A cysteine lay in the middle of the site on our target, a SWIM-type domain-containing protein from Halobacteria. It sat on a strand between a valine and a serine, with a short helix to one side and a cluster of charges to the other. The binder was a nanobody, numbered here sequentially along its chain. All structures were models, and every effect on binding was predicted from them, not measured.

Target: MSSESIQPDVEPRTVRAATEHMTVIEEAPALFSVTTQSGSEYTVDLREGVCSCHDYRNREPEGGCKHLRRTRMEVGQVDVETLTAELERTASELEMSAEQLEQKAQNFNEEASSLEAAIDRLQEVAR

Starting nanobody: DVQLQASGGGSVQAGGSLRLSCVASQNPLNIKVVGWYRQVPGSQRERVALILNEYIYYAGSVEGRFTISRDNAKNSIYLQMNNLKPEDSAVYYCRAVASEEYWGQGTQVTVSS

Structure prediction before any mutation:
């Protein structure tokens, strides 16, 4: 079986497609203009699954660049229930990771304080 | 009422070359996409080559062998096909997208070994 996965990961392009500000306008049948927050404009041919952006031109990522993925979301070609579940799972994983990092940061601070106290004791002995 | 007229198909031996042409009956303004597609009976039509704005995309099976081009002065789209293989045999269709989508009627390419 070639599709084994120990932990499912969300494709980063799907997350960016769902969360980034993009304006998608159909300019001709299956042909869309995608304008990003920076003002960059890209053309998506949804029939052919291609985009004029740098990511698509140079990498041709499986499942498309973020502009292709966003355009599919806008026109209803995405299973919303499946996408929503995937994003909720990702949000939960990020929340758990944030909690773990906070605990690590607290542990480092405690360790540094112990070293500072040890240095103080050593300096007093040397007096 | 723009119509695309495809031509240049024919029979050729493997390793040979053909040049397909597609001429628009009128000069549609603001053509954003031009492309060539092919279809074998019983299969879905597949993309062969596409010009999106100024960027060119090829199917992996034809990259390095086929060249798409356009001549806006002649309202024409071309597909130069070199080193043809039997699996390239199909009906080839041209496509142009402006305010509307236009398709050619197809031209048969037959490659024999």
């Amino acid at each position: 079986m070639s599709s084994e996965s120990i932990q499912p990961d969300v494709e980063p392009r799907t997350v960016r497609a769902a969360t980034e500000h993009m304006t998608v306008i159909e300019e001709a049948p299956a042909l869309f203009s995608v304008t990003t927050q920076s003002g960059s404009e890209y053309t998506v041919d949804l029939r052919e699954g291609v985009c004029s952006c740098h990511d698509y031109r140079n990498r041709e990522p499986e499942g498309g660049c973020k502009h292709l993925r966003r355009t599919r979301m806008e026109v209803g070609q995405v299973d919303v229930e499946t996408l929503t579940a995937e994003l909720e799972r990702t949000a939960s994983e990020l929340e758990m990771s944030a909690e773990q990092l906070e605990q690590k940061a607290q542990n480092f601070n405690e360790e540094a304080s112990s070293l500072e106290a040890a240095i103080d004791r050593l300096q007093e002995v040397a007096r | 009422d723009v119509q695309l007229q495809a031509s240049g198909g024919g029979s050729v031996q493997a390793g040979g070359s053909l040049r397909l042409s597609c001429v628009a009956s009128q000069n549609p303004l603001n053509i954003k996409v031009v492309g060539w597609y092919r279809q074998v009976p019983g299969s879905q039509r597949e993309r062969v080559a596409l010009i999106l704005n100024e960027y060119i995309y090829y199917a992996g099976s034809v990259e390095g062998r086929f060249t798409i081009s356009r001549d806006n002065a002649k309202n024409s789209i071309y597909l130069q096909m070199n080193n043809l293989k039997p699996e390239d045999s199909a009906v080839y269709y041209c496509r142009a997208v402006a305010s509307e989508e236009y398709w050619g009627q197809g031209t048969q390419v037959t490659v024999s070994s």

The nanobody's CDR2 loop covered that cysteine, the target's C51, and its neighbors. CDR1 reached the target's E27 and L31, while CDR3 and the framework faced its D45, R47 and E48. Every mutation was in the binder, and each variant was compared with the reference, the best design up to that point.

## Variant 1: Y57->F

In CDR2, Y57 lay against the target's helical Y56 and R57 and hydrogen-bonded to the backbone of C51. The predicted outcome of Y57->F was a gain in binding, and it became the reference. Phenylalanine lost the hydrogen bond but kept both helix contacts. The ring apparently mattered more than the hydroxyl, which may not have repaid the cost of shedding its water.

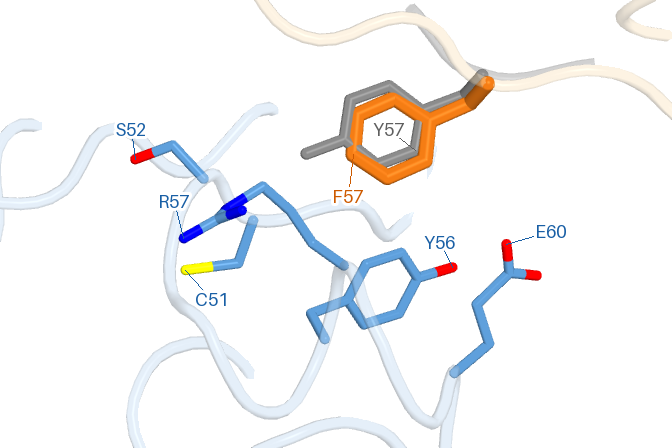
Y57->F beside the target's C51, Y56 and R57, with the old side chain gray, the new one orange and target residues blue. Each close-up shows one of several predicted models, with close polar atoms joined by dashes; the text counts only contacts that most of the models share.

## Variant 2: L52->I + Y55->E + S99->A

In CDR2, L52 rested on the target's T43, V50, C51 and S52, and Y55 on its S52 and R57. S99 in CDR3 grazed the target's A28 and P29. This variant looked like a worse binder in the prediction and was dropped. It had no reliable pose, leaving no contacts to explain the loss.

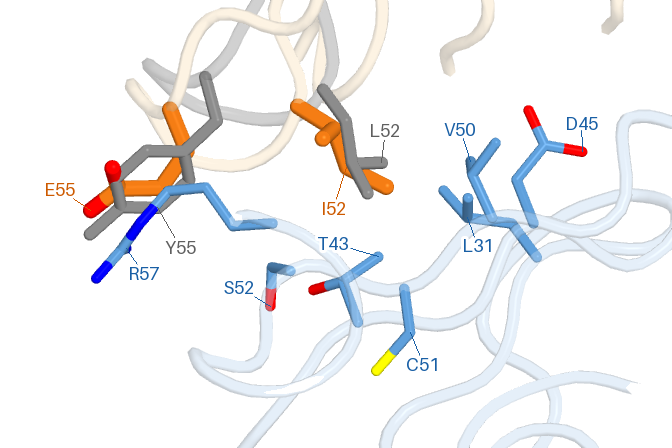
L52->I and Y55->E near the target's T43, V50, C51, S52 and R57.

## Variant 3: K32->I + Y55->E + R95->K

K32 in CDR1 paired with the target's E27 and touched L31. Y55 covered the target's S52 and R57, and R95 in CDR3 formed salt bridges with its D45 and E48. With these mutations applied, predicted binding stayed flat, and the reference stood.

The bridges to E27 and D45 disappeared, as did the binder's L50 contact with V50. However, E55 paired with the target's R57, and the binder's own R47 joined K95 in pairing with E48. Gains and losses may have cancelled.

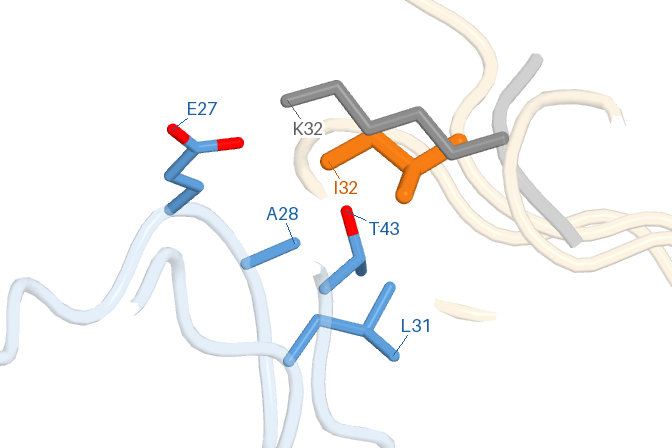
K32->I near the target's E27, A28, L31 and T43.

## Variant 4: F57->Y + E100->T + E101->D

F57 leaned on the target's helix. In CDR3, E100 brushed the target's P29, and E101 paired with its R47. Predicted binding after these mutations was sharply reduced, and they were discarded. No dependable pose emerged. The hydroxyl had already been disfavored, and a shorter aspartate might have struggled to reach R47, but the effects could not be separated.

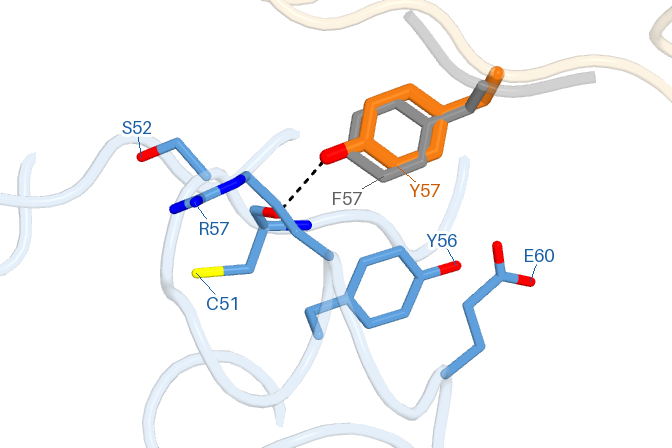
F57->Y near the target's C51, Y56 and R57.

## Variant 5: V33->F + A98->V + S99->Q

V33 in CDR1 touched the target's L31, while A98 and S99 skimmed the edge of the site around A28. The computed outcome was a loss of binding, so the reference stayed. F33 left L31 for the target's D45 and E48, and the other two remained peripheral. Trading a hydrophobic partner for carboxylates was a plausible cause.

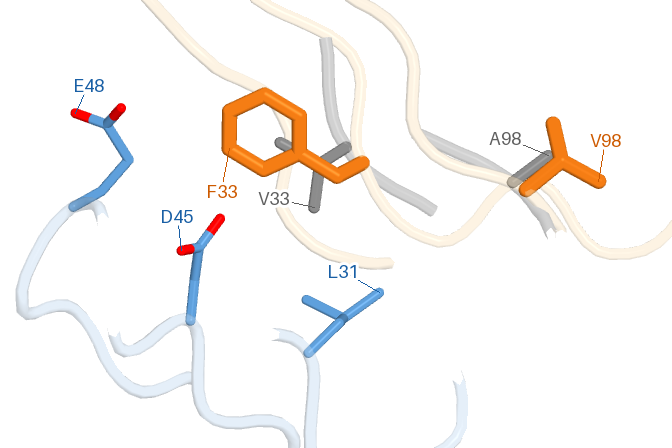
V33->F and A98->V, with the target's L31, D45 and E48.

## Variant 6: N30->S + V34->L + I56->P

Neither N30 and V34 in CDR1 nor I56 in CDR2 had a lasting contact with the target. The variant looked like a better binder in the model, and all three mutations were carried forward.

The new residues stayed off the target too, but the binder's F57 gained a contact with V50, and its R47 a salt bridge with E48. Perhaps the loops settled differently, since proline restricts the backbone, though no single mutation could be credited.

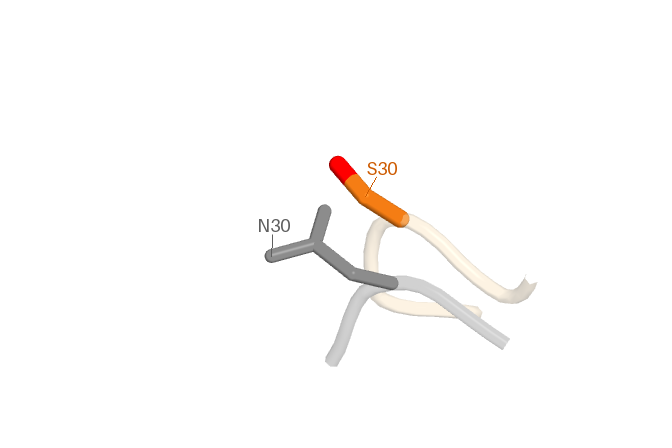
N30->S, with no target residue close enough to draw.

## Variant 7: L52->I + R95->V

L52 spanned the target's T43, V50, C51 and S52, while R95 bridged D45 and E48 and lay against the target's R47. With both replaced, predicted binding fell steeply, and the pair was rejected.

I52 reached only T43 and V50, the binder's Y55 slipped off S52, and V95 made no steady contact. A new bridge from K32 to the target's E41 evidently did not compensate. Both the central packing and the charge pairing had probably suffered.

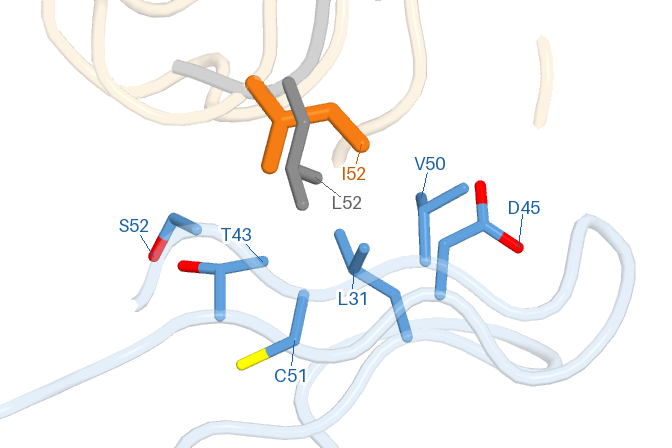
L52->I among the target's T43, V50, C51 and S52.

## Variant 8: K32->R + L52->I + F57->Y

K32 met the target's E27 and L31, L52 covered the central strands, and F57 touched V50, Y56 and R57. Modelled binding afterward was much reduced, and the reference held.

R32 added a hydrogen bond to the target's T43, and Y57 regained the one to C51 but left V50. Again I52 missed C51 and S52, and Y55 lost S52. Isoleucine branches closer to the backbone than leucine, so it may have fitted this surface poorly.

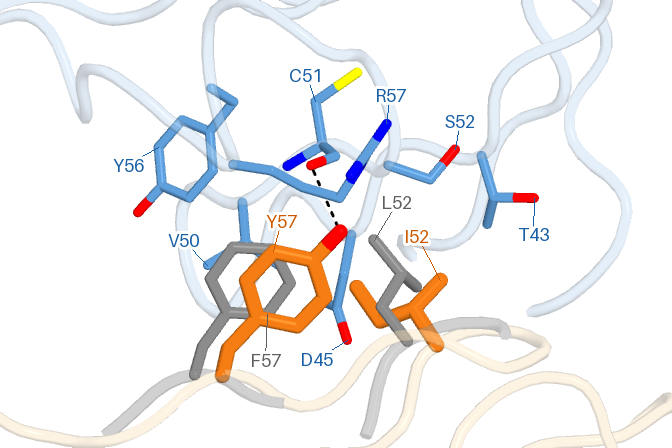
F57->Y and L52->I against the target's T43, V50, C51, S52, Y56 and R57.

## Variant 9: Y55->F + F57->L

Y55 lay on the target's S52 and R57, and F57 on its V50, Y56 and R57. The predicted outcome was a large loss of binding, and neither mutation was kept. F55 no longer touched S52, and L57 no longer touched R57. Both side chains were smaller, suggesting that hydrophobicity was not enough without reach.

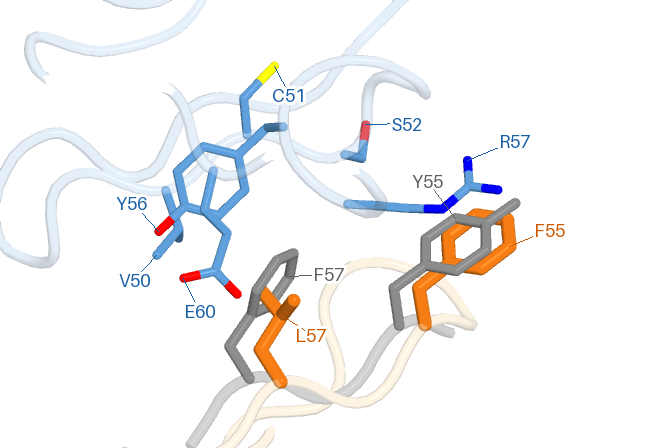
F57->L and Y55->F near the target's V50, S52, Y56 and R57.

## Variant 10: Y55->S + R95->S

Y55 packed beside the target's helix, and R95 engaged its acidic D45 and E48. This variant looked like a far worse binder in the prediction and was set aside. Its pose was uncertain, but serine could presumably replace neither a broad ring nor a long, charged side chain.

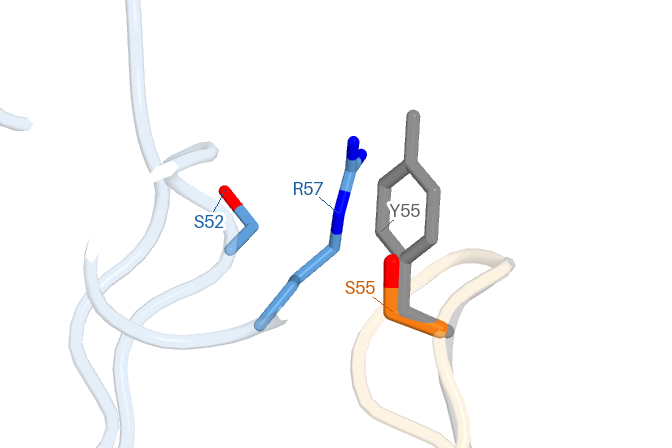
Y55->S near the target's S52 and R57.

## Variant 11: E100->R

E100 had no steady partner on the target in this reference. When its charge was reversed, predicted binding stayed level, and glutamate was retained. Arginine found no partner either, so charge here seemed to matter little.

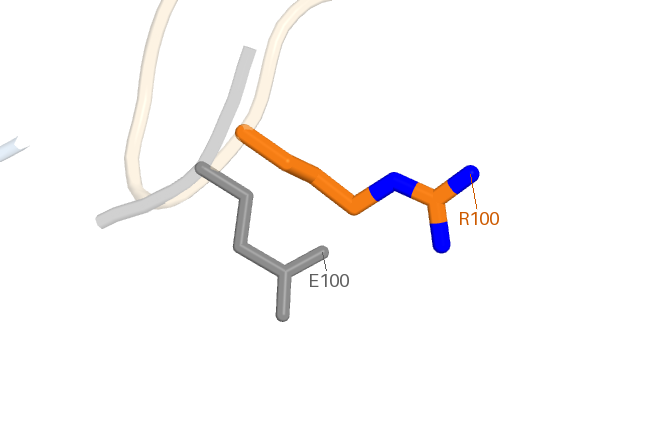
E100->R, with no target residue near enough to show.

## Variant 12: L29->S

L29 in CDR1 made no consistent contact with the target. Computed binding after L29->S was essentially unchanged, and so was the reference. Serine also stayed clear of the target, which probably explained the indifference.

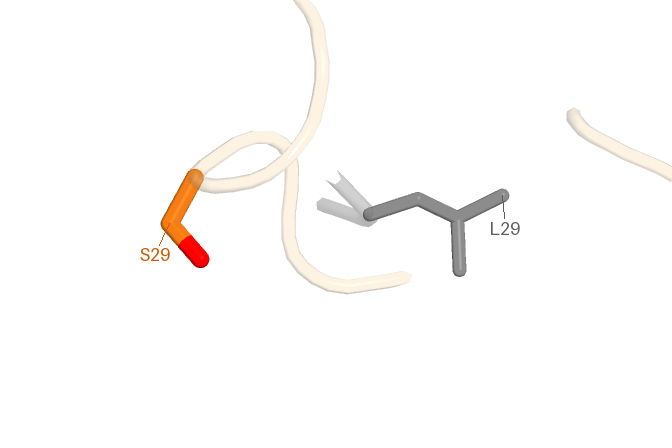
L29->S, with the old binder laid onto the new pose and no target residue close enough to draw.

## Variant 13: P28->I + N53->V

P28 in CDR1 was off the interface, and N53 in CDR2 hydrogen-bonded to the target's T43. The predicted outcome was a gain in binding, and this became the reference.

V53 packed against T43, I28 remained out of contact, and the binder's K32 let go of L31. Threonine offers a methyl as well as a hydroxyl, so a nonpolar neighbor could suit it. Removing the proline might also have helped CDR1.

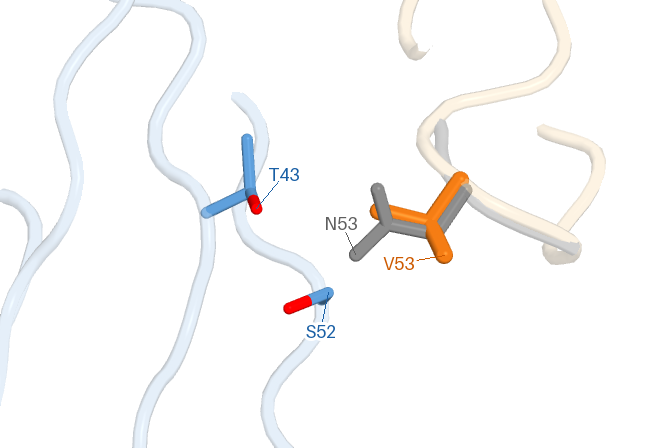
N53->V beside the target's T43 and S52.

## Variant 14: L50->R + Y55->W + F57->Y

In CDR2, L50 touched the target's E48, while Y55 and F57 flanked its R57. The variant looked like a much weaker binder in the model and was not kept. No pose was trustworthy. All three side chains grew, so crowding was possible, though unproven.

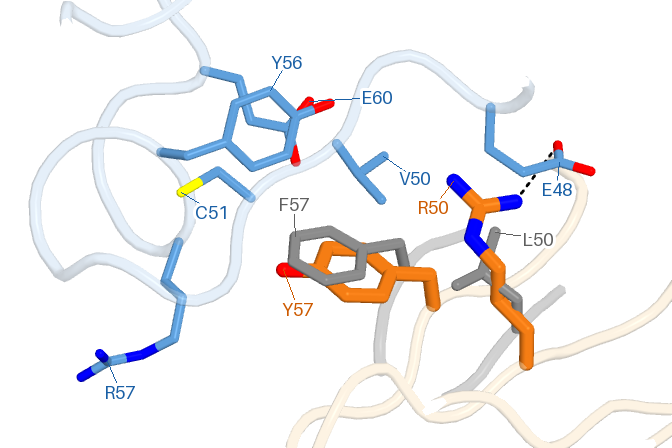
F57->Y and L50->R near the target's E48, V50, Y56 and R57.

## Variant 15: Y55->L + A98->F

Y55 contacted the target's S52 and R57, and A98 just reached A28. With these mutations applied, predicted binding went down, and the reference remained.

L55 kept both partners and F98 stayed marginal. The binder's L50 gained V50, but its F57 lost the target's R57. The tyrosine may have helped hold that arginine against the neighboring ring.

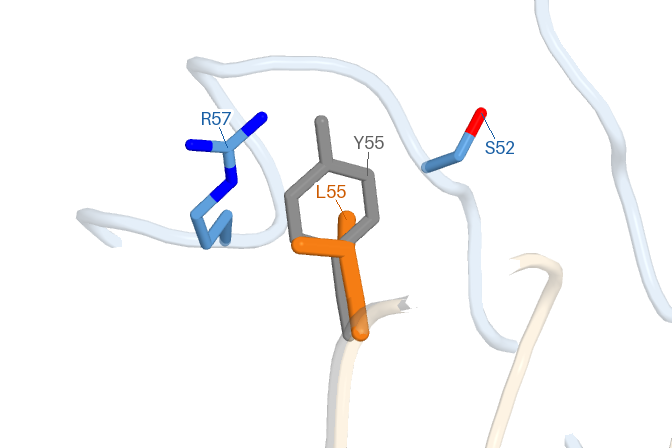
Y55->L beside the target's S52 and R57.

## Variant 16: S99->A

S99 lightly touched the target's A28 and P29. Predicted binding after S99->A was about the same, and serine stayed. Alanine still grazed P29, so the hydroxyl appeared dispensable. This also made the mutation an unlikely culprit in variant 2.

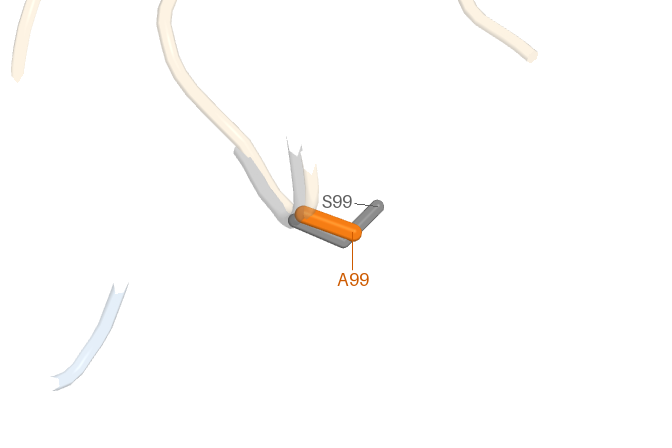
S99->A, with no target residue close enough to be shown.

## Variant 17: L52->R

L52 sat over the target's T43, V50, C51 and S52. The computed outcome of L52->R was a large loss of binding, and leucine was retained. The model found no convincing pose. A long, charged side chain was probably hard to accommodate on this compact, uncharged patch.

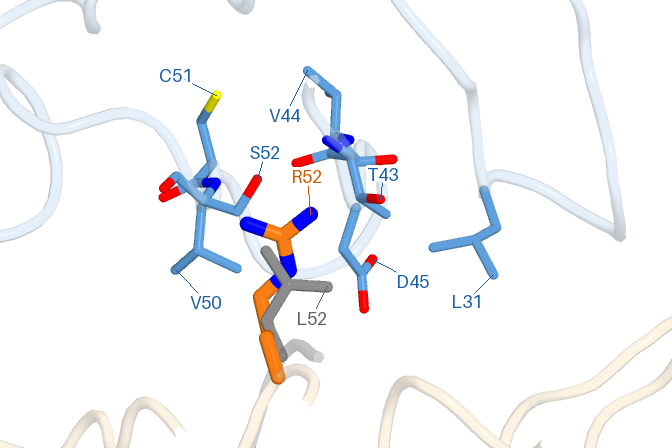
L52->R, laid onto the earlier design's pose, among the target's T43, V50, C51 and S52.

## Variant 18: Y55->Q

Y55 again started on the target's S52 and R57. The Y55->Q variant looked like a worse binder in the prediction and was dropped. Glutamine touched R57 and hydrogen-bonded to it, but lost S52. That bond seemingly could not replace the ring's wider coverage.

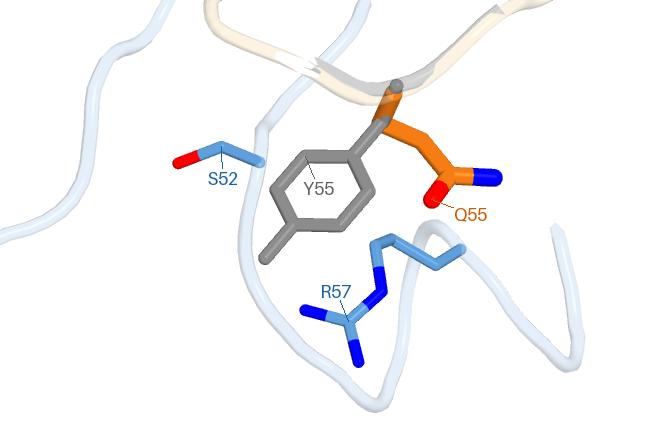
Y55->Q next to the target's S52 and R57.

## Variant 19: E100->M

E100 made a glancing contact with the target's P29. With methionine in its place, predicted binding stayed flat, and the reference stood. The contact remained just as faint, again suggesting a position too peripheral to matter.

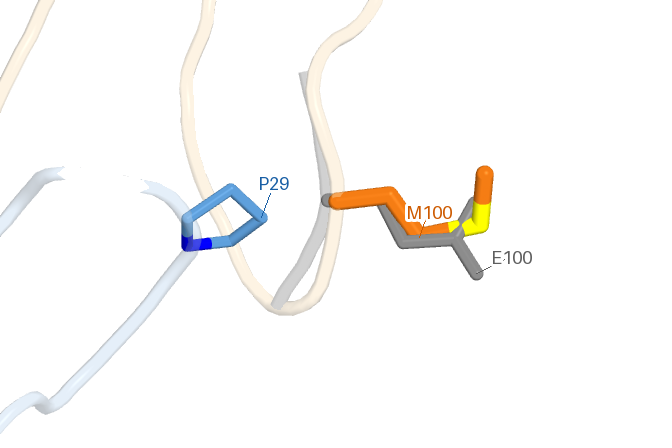
E100->M near the target's P29.

## The design and the site

The best design was variant 13, carrying P28->I + N30->S + V34->L + N53->V + I56->P + Y57->F. It was predicted to bind far better than the start, with moderate confidence in its modelled interface.

Final nanobody: DVQLQASGGGSVQAGGSLRLSCVASQNILSIKVLGWYRQVPGSQRERVALILVEYPFYAGSVEGRFTISRDNAKNSIYLQMNNLKPEDSAVYYCRAVASEEYWGQGTQVTVSS

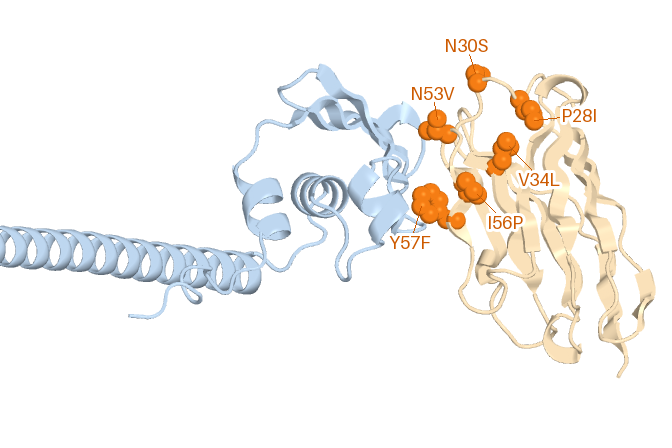
The final complex, with the target pale blue, the binder pale orange and side chains that differ from the start as orange spheres.

The predictions favored close packing by CDR2 around the target's C51. That meant leucine at binder position 52, tyrosine at 55 over the target's S52 and R57, and phenylalanine at 57 against V50 and the helix. Valine at 53 suited the target's T43, although it was never tested alone.

Around that core, the favored design kept a small hydrophobic V33 on the target's L31 and paired the charges. The binder's K32 met E27, its R47 and R95 met E48 alongside Y37 and L50, and its E101 met the target's R47. Binder positions 29, 99 and 100 tolerated the single changes tried.

The predictions argued against arginine at 52, glutamine at 55 and tyrosine at 57. On the weaker evidence of combined mutations, they also discouraged isoleucine at 52, a bulky ring at 33 and losing the positive charge at 95. Above all, they did not favor giving up packing near the cysteine for an extra hydrogen bond.